# Redesigning a minibinder against a DUF6883 domain

The starting design is a helical minibinder of 93 residues, modelled against a DUF6883 domain-containing protein from Alphaproteobacteria. All structures and binding effects here come from prediction, and none has been measured.

Target sequence: MATLPNGGRALVEPEKLTGYILNLAHRTGRNKARVFLAALGLSTANANVLGNALSMAAQDSEAILGRTDAFGAHYAVEFVLENEGKRALVRSLWTIRTGEDFPRLVSAFVKDRSDG

Starting binder: MSEERKRVVKEFKEKLKGVKSKKDFVEVLKEQVKAHDEGIIKSEDLYDLAGLFLRKHGSGFMSEDEIEEYADALYNIMKKPKYLKRLEEDVNQ

Co-folded model of the target and the binder:
Amino acid sequence: MATLPNGGRALVEPEKLTGYILNLAHRTGRNKARVFLAALGLSTANANVLGNALSMAAQDSEAILGRTDAFGAHYAVEFVLENEGKRALVRSLWTIRTGEDFPRLVSAFVKDRSDG
Amino acid sequence: MSEERKRVVKEFKEKLKGVKSKKDFVEVLKEQVKAHDEGIIKSEDLYDLAGLFLRKHGSGFMSEDEIEEYADALYNIMKKPKYLKRLEEDVNQ
Repeated sequence: MATLPNGGRALVEPEKLTGYILNLAHRTGRNKARVFLAALGLSTANANVLGNALSMAAQDSEAILGRTDAFGAHYAVEFVLENEGKRALVRSLWTIRTGEDFPRLVSAFVKDRSDG
Repeated sequence: MSEERKRVVKEFKEKLKGVKSKKDFVEVLKEQVKAHDEGIIKSEDLYDLAGLFLRKHGSGFMSEDEIEEYADALYNIMKKPKYLKRLEEDVNQ
């Protein structure tokens, strides 16, 4: 099992969580945010729960390398998140940018099935 | 909106019908960004053309992961610091 390279230094920007991933008002992201709320009770009000879980998954969960391109190496990390008695599989996407040596969170979404 | 903006938006909608691959999508996106930089279309046109197209049709030529990655790239294009930084990194490759 391989984890994210330098996952202990993974960057989860708080504004990506509150401004995009959990933002119910975001033009193209709001359906994803609605699923986080419905499946896990996560919203901008408790974004730190998602942030902490993402940081832990970046260190401890299996990472699968997808594509490498001019922007960097792109990884996926799946993990189970539990909050307020609710559980869901979360798929998180990370990039180690060309010229850097640590992963940055790109996006995350709830995944009910393991076929993606 | 201006007649030119309306015409160019309609033209991009037609070009998007022909997108069958990630490469096709990026080529149309580059033209849309150029039109935006020239003041012909607005940022909201970019979302309506590229962003909504990805959400609606992207699964026909890319994975769900890739849709999220491309959506993040569109977001960065609209936020100047991250757009500029990604372009600088690409040029330095």

The binder lays its acidic helix 4 across a basic face of the target. Binder D65 forms a salt bridge with target R91, E66 and E69 with target R67, E68 with target K32, and D72 with target K16. Helix 3 meets the target loop carrying R27 and T28, while helix 5 reaches target F71. Each mutant is built on the incumbent, the best design so far, and compared with it.

## 1. Y47W+E68D

Y47W+E68D is a poorer predicted binder and is not kept. Binder Y47, in helix 3, only grazes target T28, whereas E68 pairs with target K32, hydrogen-bonds to S107 and rests against L93 and F109. The shorter aspartate may fall short of these partners, but the mutant has no reliable pose, and the added tryptophan could also be responsible.

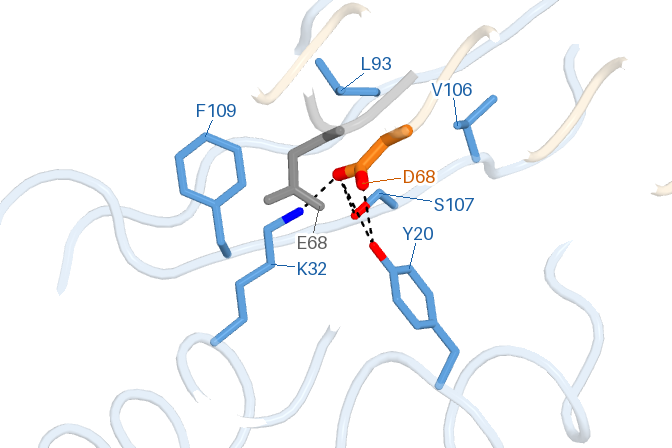
E68D near target Y20, K32 and S107, with the old side chain in gray, the new one in orange and target residues in blue. Only one of the repeated predictions is pictured each time, with dashes for its possible hydrogen bonds; the discussion ignores those that don't recur across predictions.

## 2. E66R+R86H

The model ranks E66R+R86H lower than the incumbent and cannot place it with confidence. Binder E66 had paired with target R67, so arginine here plausibly turns attraction into repulsion. R86H also alters the helix 5 residue lying against target F71, and the two effects cannot be separated.

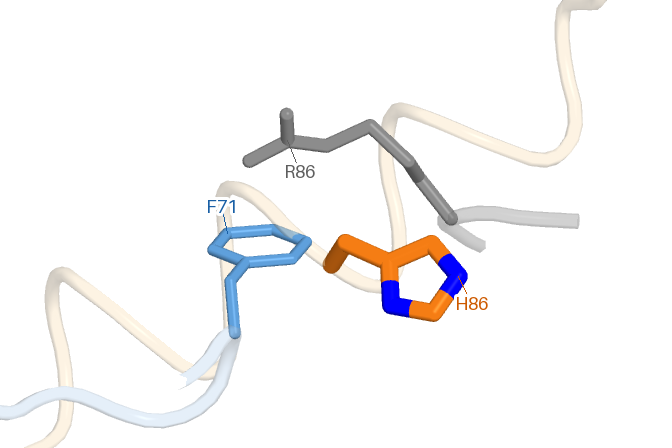
R86H beside target F71, with the mutant laid onto the earlier design's pose.

## 3. D65Q+E66W

D65Q+E66W is predicted to bind more weakly. It removes the neighboring binder acids that pair with target R91 and R67. Neither replacement can form a salt bridge, which may explain why no dependable pose emerges.

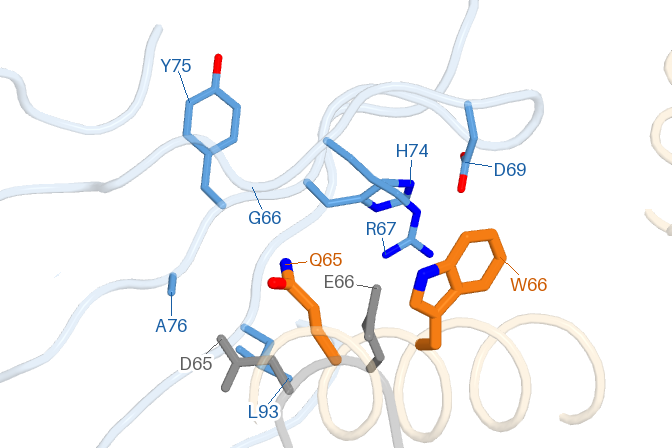
D65Q+E66W near target R67, H74 and L93.

## 4. E64D+E69F

E64D+E69F ranks about level with the incumbent, which stays. Shortening binder E64 loses its contact with target F109. Phenylalanine at binder position 69 gives up the salt bridge to target R67 but still lies against H74, suggesting that this position can do without a charge.

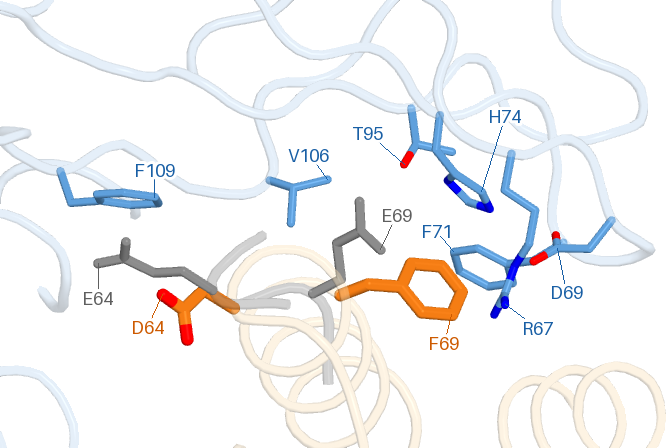
E64D+E69F with target R67, H74 and F109.

## 5. E69D+Y70R

E69D+Y70R is computed to be unfavorable, and its placement is uncertain. Binder E69 had reached target R67 and H74, while Y70 only brushed R67. A shorter acid beside a new positive charge may suit that target arginine less well, though neither change is isolated here.

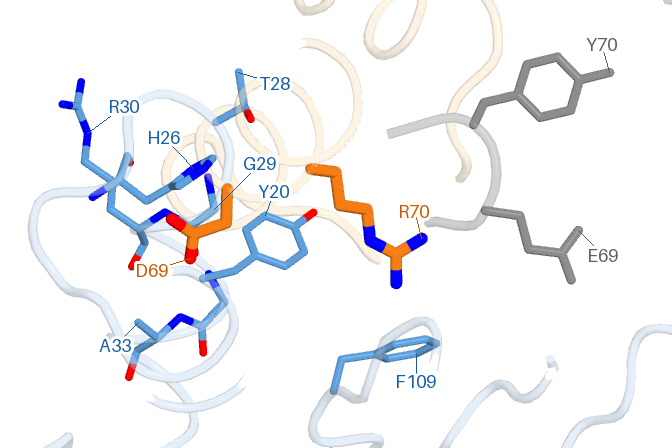
E69D+Y70R laid onto the earlier design's pose, with target residues including Y20, T28 and K32.

## 6. E44D+R86N

Predicted binding is essentially unchanged by E44D+R86N, so neither change is kept. In helix 3, binder D44 gains a salt bridge to target R27, and N86 preserves the contact with target F71. Binder E64 also pairs with target K32, and E68 hydrogen-bonds to target Y20. Extra polar contacts evidently need not raise the rank.

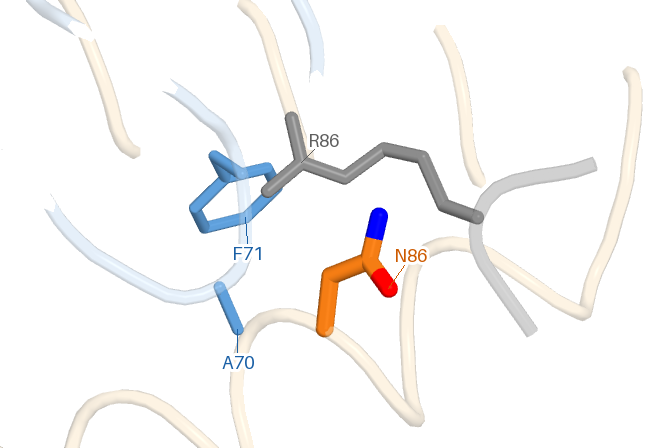
R86N near target A70 and F71, with the old binder laid onto the new pose.

## 7. D65M+R86D

D65M+R86D ranks lower and yields no trustworthy pose. Methionine could in principle take over binder D65's packing against target L93, but it cannot pair with target R91. The other change puts an acid where binder R86 lay against the nonpolar ring of target F71. Either could contribute.

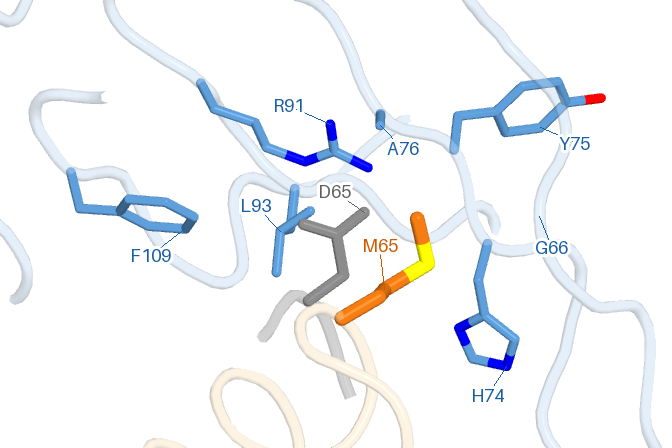
D65M near target R91, L93 and F109.

## 8. Y75N

Y75N is a better predicted binder and becomes the incumbent. Position 75 lies in binder helix 4, but neither tyrosine nor asparagine makes a lasting contact with the target, so the contacts do not explain the gain.

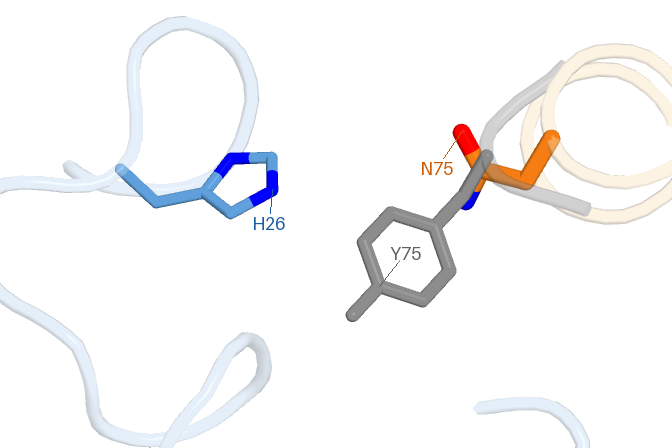
Y75N with target H26.

## 9. A73N

A73N ranks far lower and is dropped. Binder A73, in helix 4, has no consistent target contact, and the mutant cannot be placed reliably. Asparagine is larger than alanine and less inclined to form a helix, but no contact shows why it costs so much in this background.

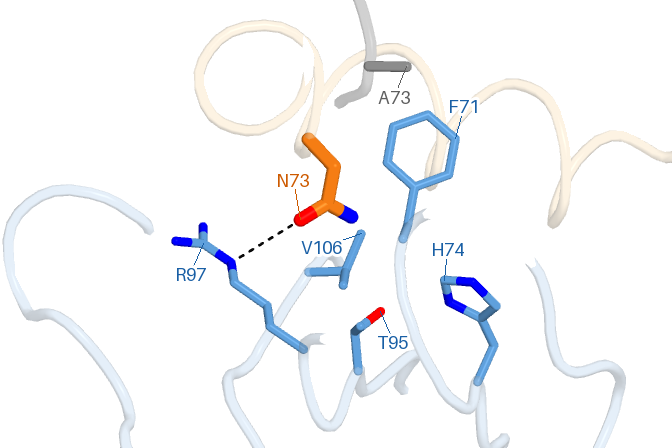
A73N near target F71, H74 and R97.

## 10. L52F+A73N

L52F+A73N is predicted to bind more weakly than the incumbent. Binder N73 now touches target F71, but F52 loses the leucine's contact with target T28. Nearby, binder R55 loses its hydrogen bonds to target Y20 and the T28 backbone. Helix 3 seems to loosen its hold, although the penalty is smaller than for A73N alone.

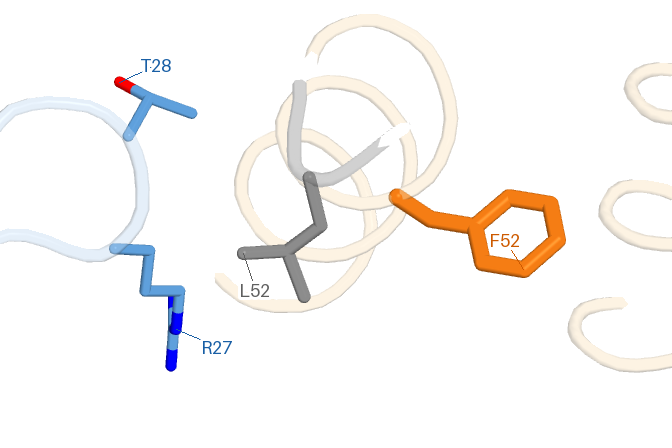
L52F beside target R27 and T28.

## 11. D72M

On its own, D72M is computed to be strongly unfavorable. Binder D72 had paired with target K16 while resting against V106, and with methionine there is no convincing pose. The likely lesson is that a nonpolar side chain cannot stand in for the acid beside this lysine.

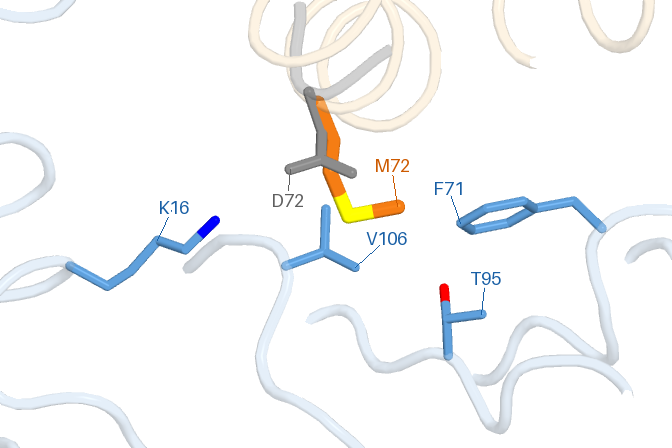
D72M near target K16 and V106, with the mutant laid onto the earlier design's pose.

## 12. E69W+N76Q

E69W+N76Q is predicted to bind more tightly, and both changes join Y75N in the incumbent. Binder position 69 trades its salt bridge to target R67 for broad packing against target G66, R67, H74, Y75, L93 and V106. Binder Q76 reaches target F71 and R97, where the shorter asparagine made no stable contact.

The pose shifts, and binder D72 switches from target K16 to R97. The large indole ring plausibly covers these target strands better than glutamate or phenylalanine does, but the credit belongs to the pair.

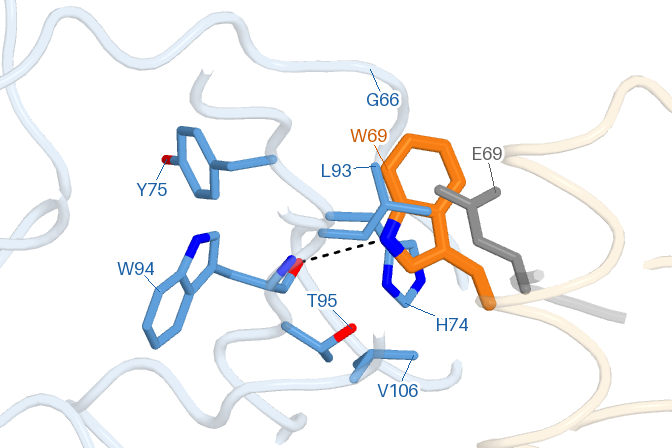
E69W among target G66, H74, Y75, L93 and V106.

## 13. Y70R

Y70R alone is a poorer predicted binder and is set aside. The binder tyrosine has no persistent target contact in the incumbent, whereas arginine brings a positive charge close to target R67. Uncompensated repulsion is a reasonable explanation.

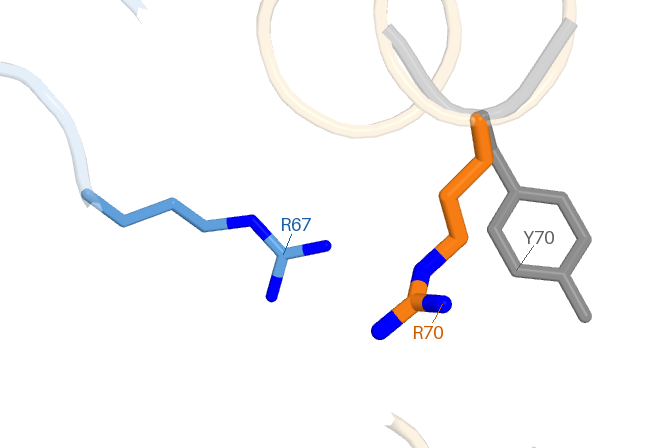
Y70R beside target R67.

## 14. D65N+D90Y

D65N+D90Y is computed to be roughly neutral, and the incumbent stands. Binder N65 replaces the salt bridge to target R91 with a hydrogen bond and still packs against L93. In helix 5, D90Y exchanges a like-charge approach to target D69 for packing. Binder D72 loses its pairing with target R97, and Q76 and Y83 leave target F71, so gains and losses may cancel.

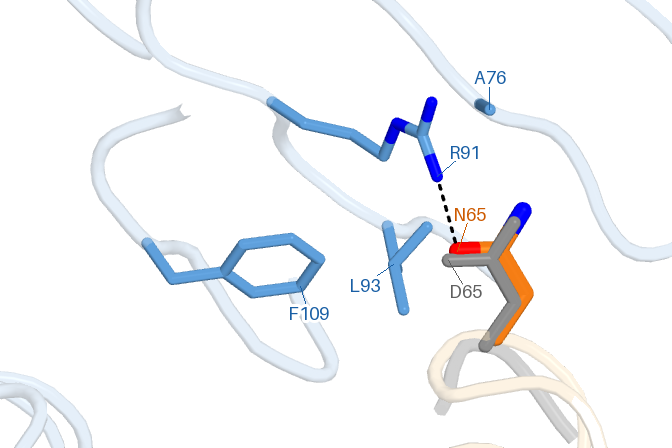
D65N near target R91 and L93.

## 15. Y70R+A73N

Y70R+A73N ranks far higher, and both changes pass into the incumbent. Binder N73 keeps the contact that alanine now makes with target F71 and adds a hydrogen bond to target D69. Binder D72 returns from target R97 to K16, and E89 meets target A70. Binder R70 still sits near the like charge of target R67.

Comparison with mutant 13 shows that A73N helps greatly once R70 is present. Its earlier losses came before E69W+N76Q, so the shifted pose may be what lets it reach target D69. Whether R70 is needed remains untested.

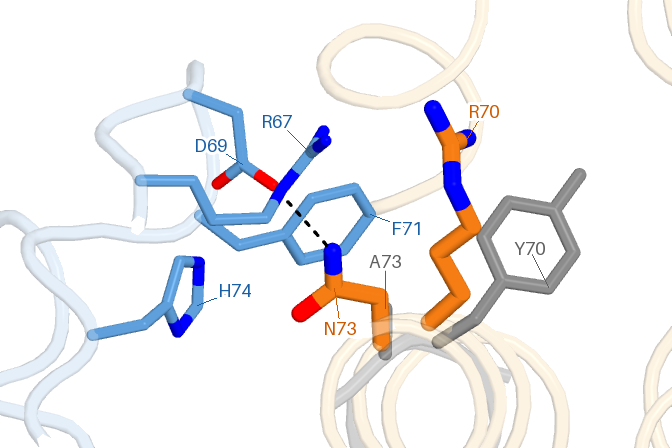
Y70R+A73N with target R67, D69, F71 and H74.

## 16. Q76D

Q76D is predicted to bind much more weakly. The binder aspartate gains a salt bridge to target R97 but gives up glutamine's packing against F71. Binder W69 also loses a hydrogen bond to the backbone of target W94, and E89 leaves target A70. Reach and fit appear to matter more here than complementary charge.

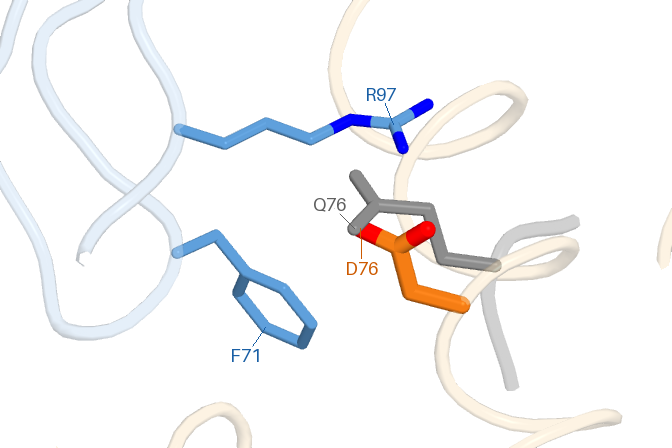
Q76D with target F71 and R97.

## 17. K42T+L52F

K42T+L52F is a much poorer predicted binder. Binder position 42, in a loop, stays clear of the target with either residue. F52 loses the leucine's packing, now against target R27, while binder R55 leaves target Y20 and T28, and E66 parts from target R67. As in mutant 10, phenylalanine may unseat helix 3, although it is never tested alone.

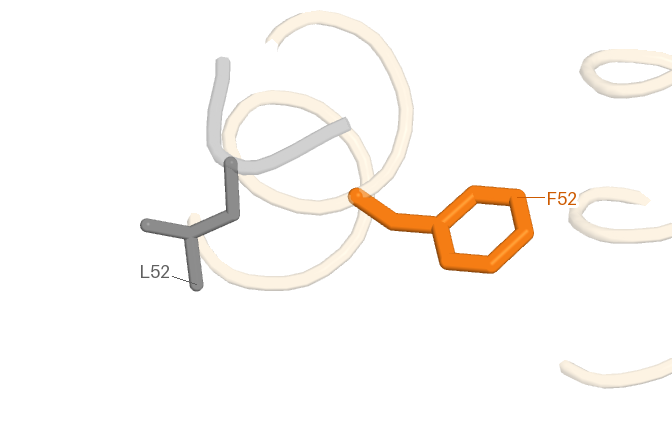
L52F with the old binder laid onto the new pose and no target residue near enough to be drawn.

## 18. R55F+R70F

R55F+R70F ranks far below the incumbent, with no well-defined pose. Binder R55 had lain against target Y20 and T28, and a rigid ring may be unable to follow its long, flexible side chain. R70F removes a like charge near target R67, yet the pair still loses, and the cost cannot be assigned to either change.

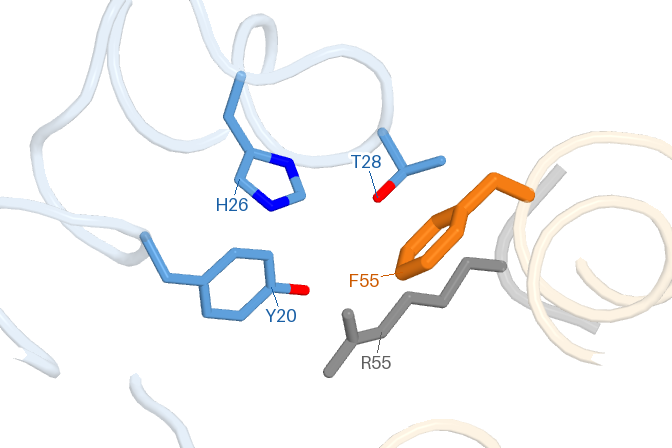
R55F near target Y20, H26 and T28, with the mutant laid onto the earlier design's pose.

## 19. A71I+E89I

A71I+E89I is computed to be unfavorable and is not adopted. Binder position 71 stays off the target, and I89 touches target A70 as the glutamate did. The contacts leave the drop unexplained, though branched side chains might disturb the binder's own helices.

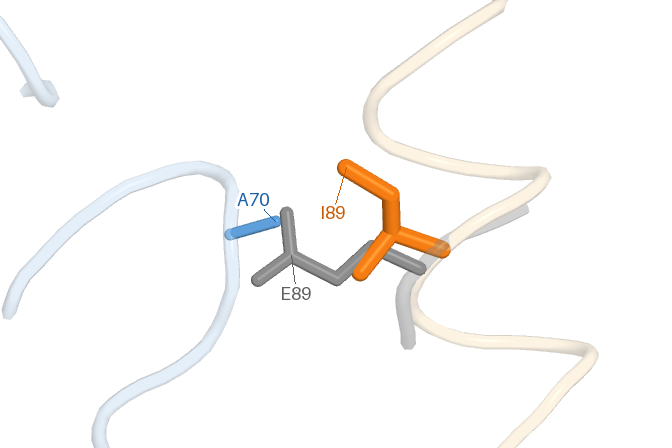
E89I beside target A70.

## The final design

The best design is mutant 15, which carries E69W+Y70R+A73N+Y75N+N76Q. It ranks far higher than the start, and its interface is predicted with confidence.

Final binder: MSEERKRVVKEFKEKLKGVKSKKDFVEVLKEQVKAHDEGIIKSEDLYDLAGLFLRKHGSGFMSEDEIEWRADNLNQIMKKPKYLKRLEEDVNQ

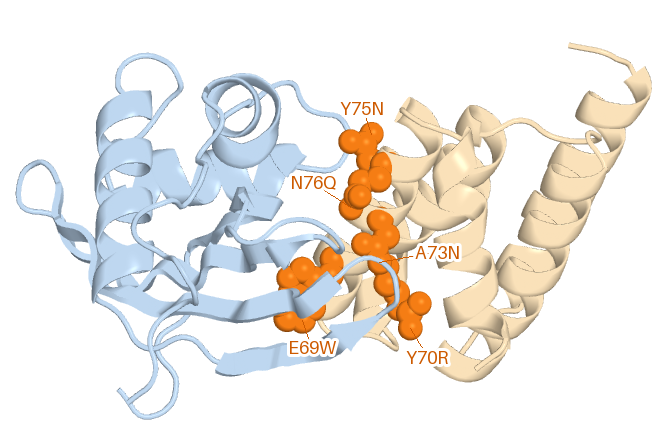
The final complex, with the target in pale blue, the binder in pale orange and the side chains that differ from the start as orange spheres.

## What this target wants

The predictions favor a helix 4 that combines acids with a large aromatic side chain. Binder W69 covers the target strands around H74, L93 and V106. Around it, binder E64 and E68 pair with target K32, D65 with target R91, E66 with target R67, and D72 with target K16. The evidence for keeping an acid is clearest at position 72, while position 65 appears to tolerate asparagine, which still hydrogen-bonds.

Near target F71, the predictions favor neutral amides of suitable length: glutamine at binder position 76 and, with W69, R70 and Q76 present, asparagine at 73 to reach target D69. Binder I77, R86 and L87 also pack against that ring. On helix 3, the favored residues remain L52 and R55, against target R27, T28 and Y20.

The predictions argue against methionine at binder position 72, aspartate at 76 and, less directly, phenylalanine at 52 or 55. Arginine at 70 is favored only together with N73. A new salt bridge is no guarantee of a predicted gain, and a change that loses in one background can be worth retesting after the pose has moved.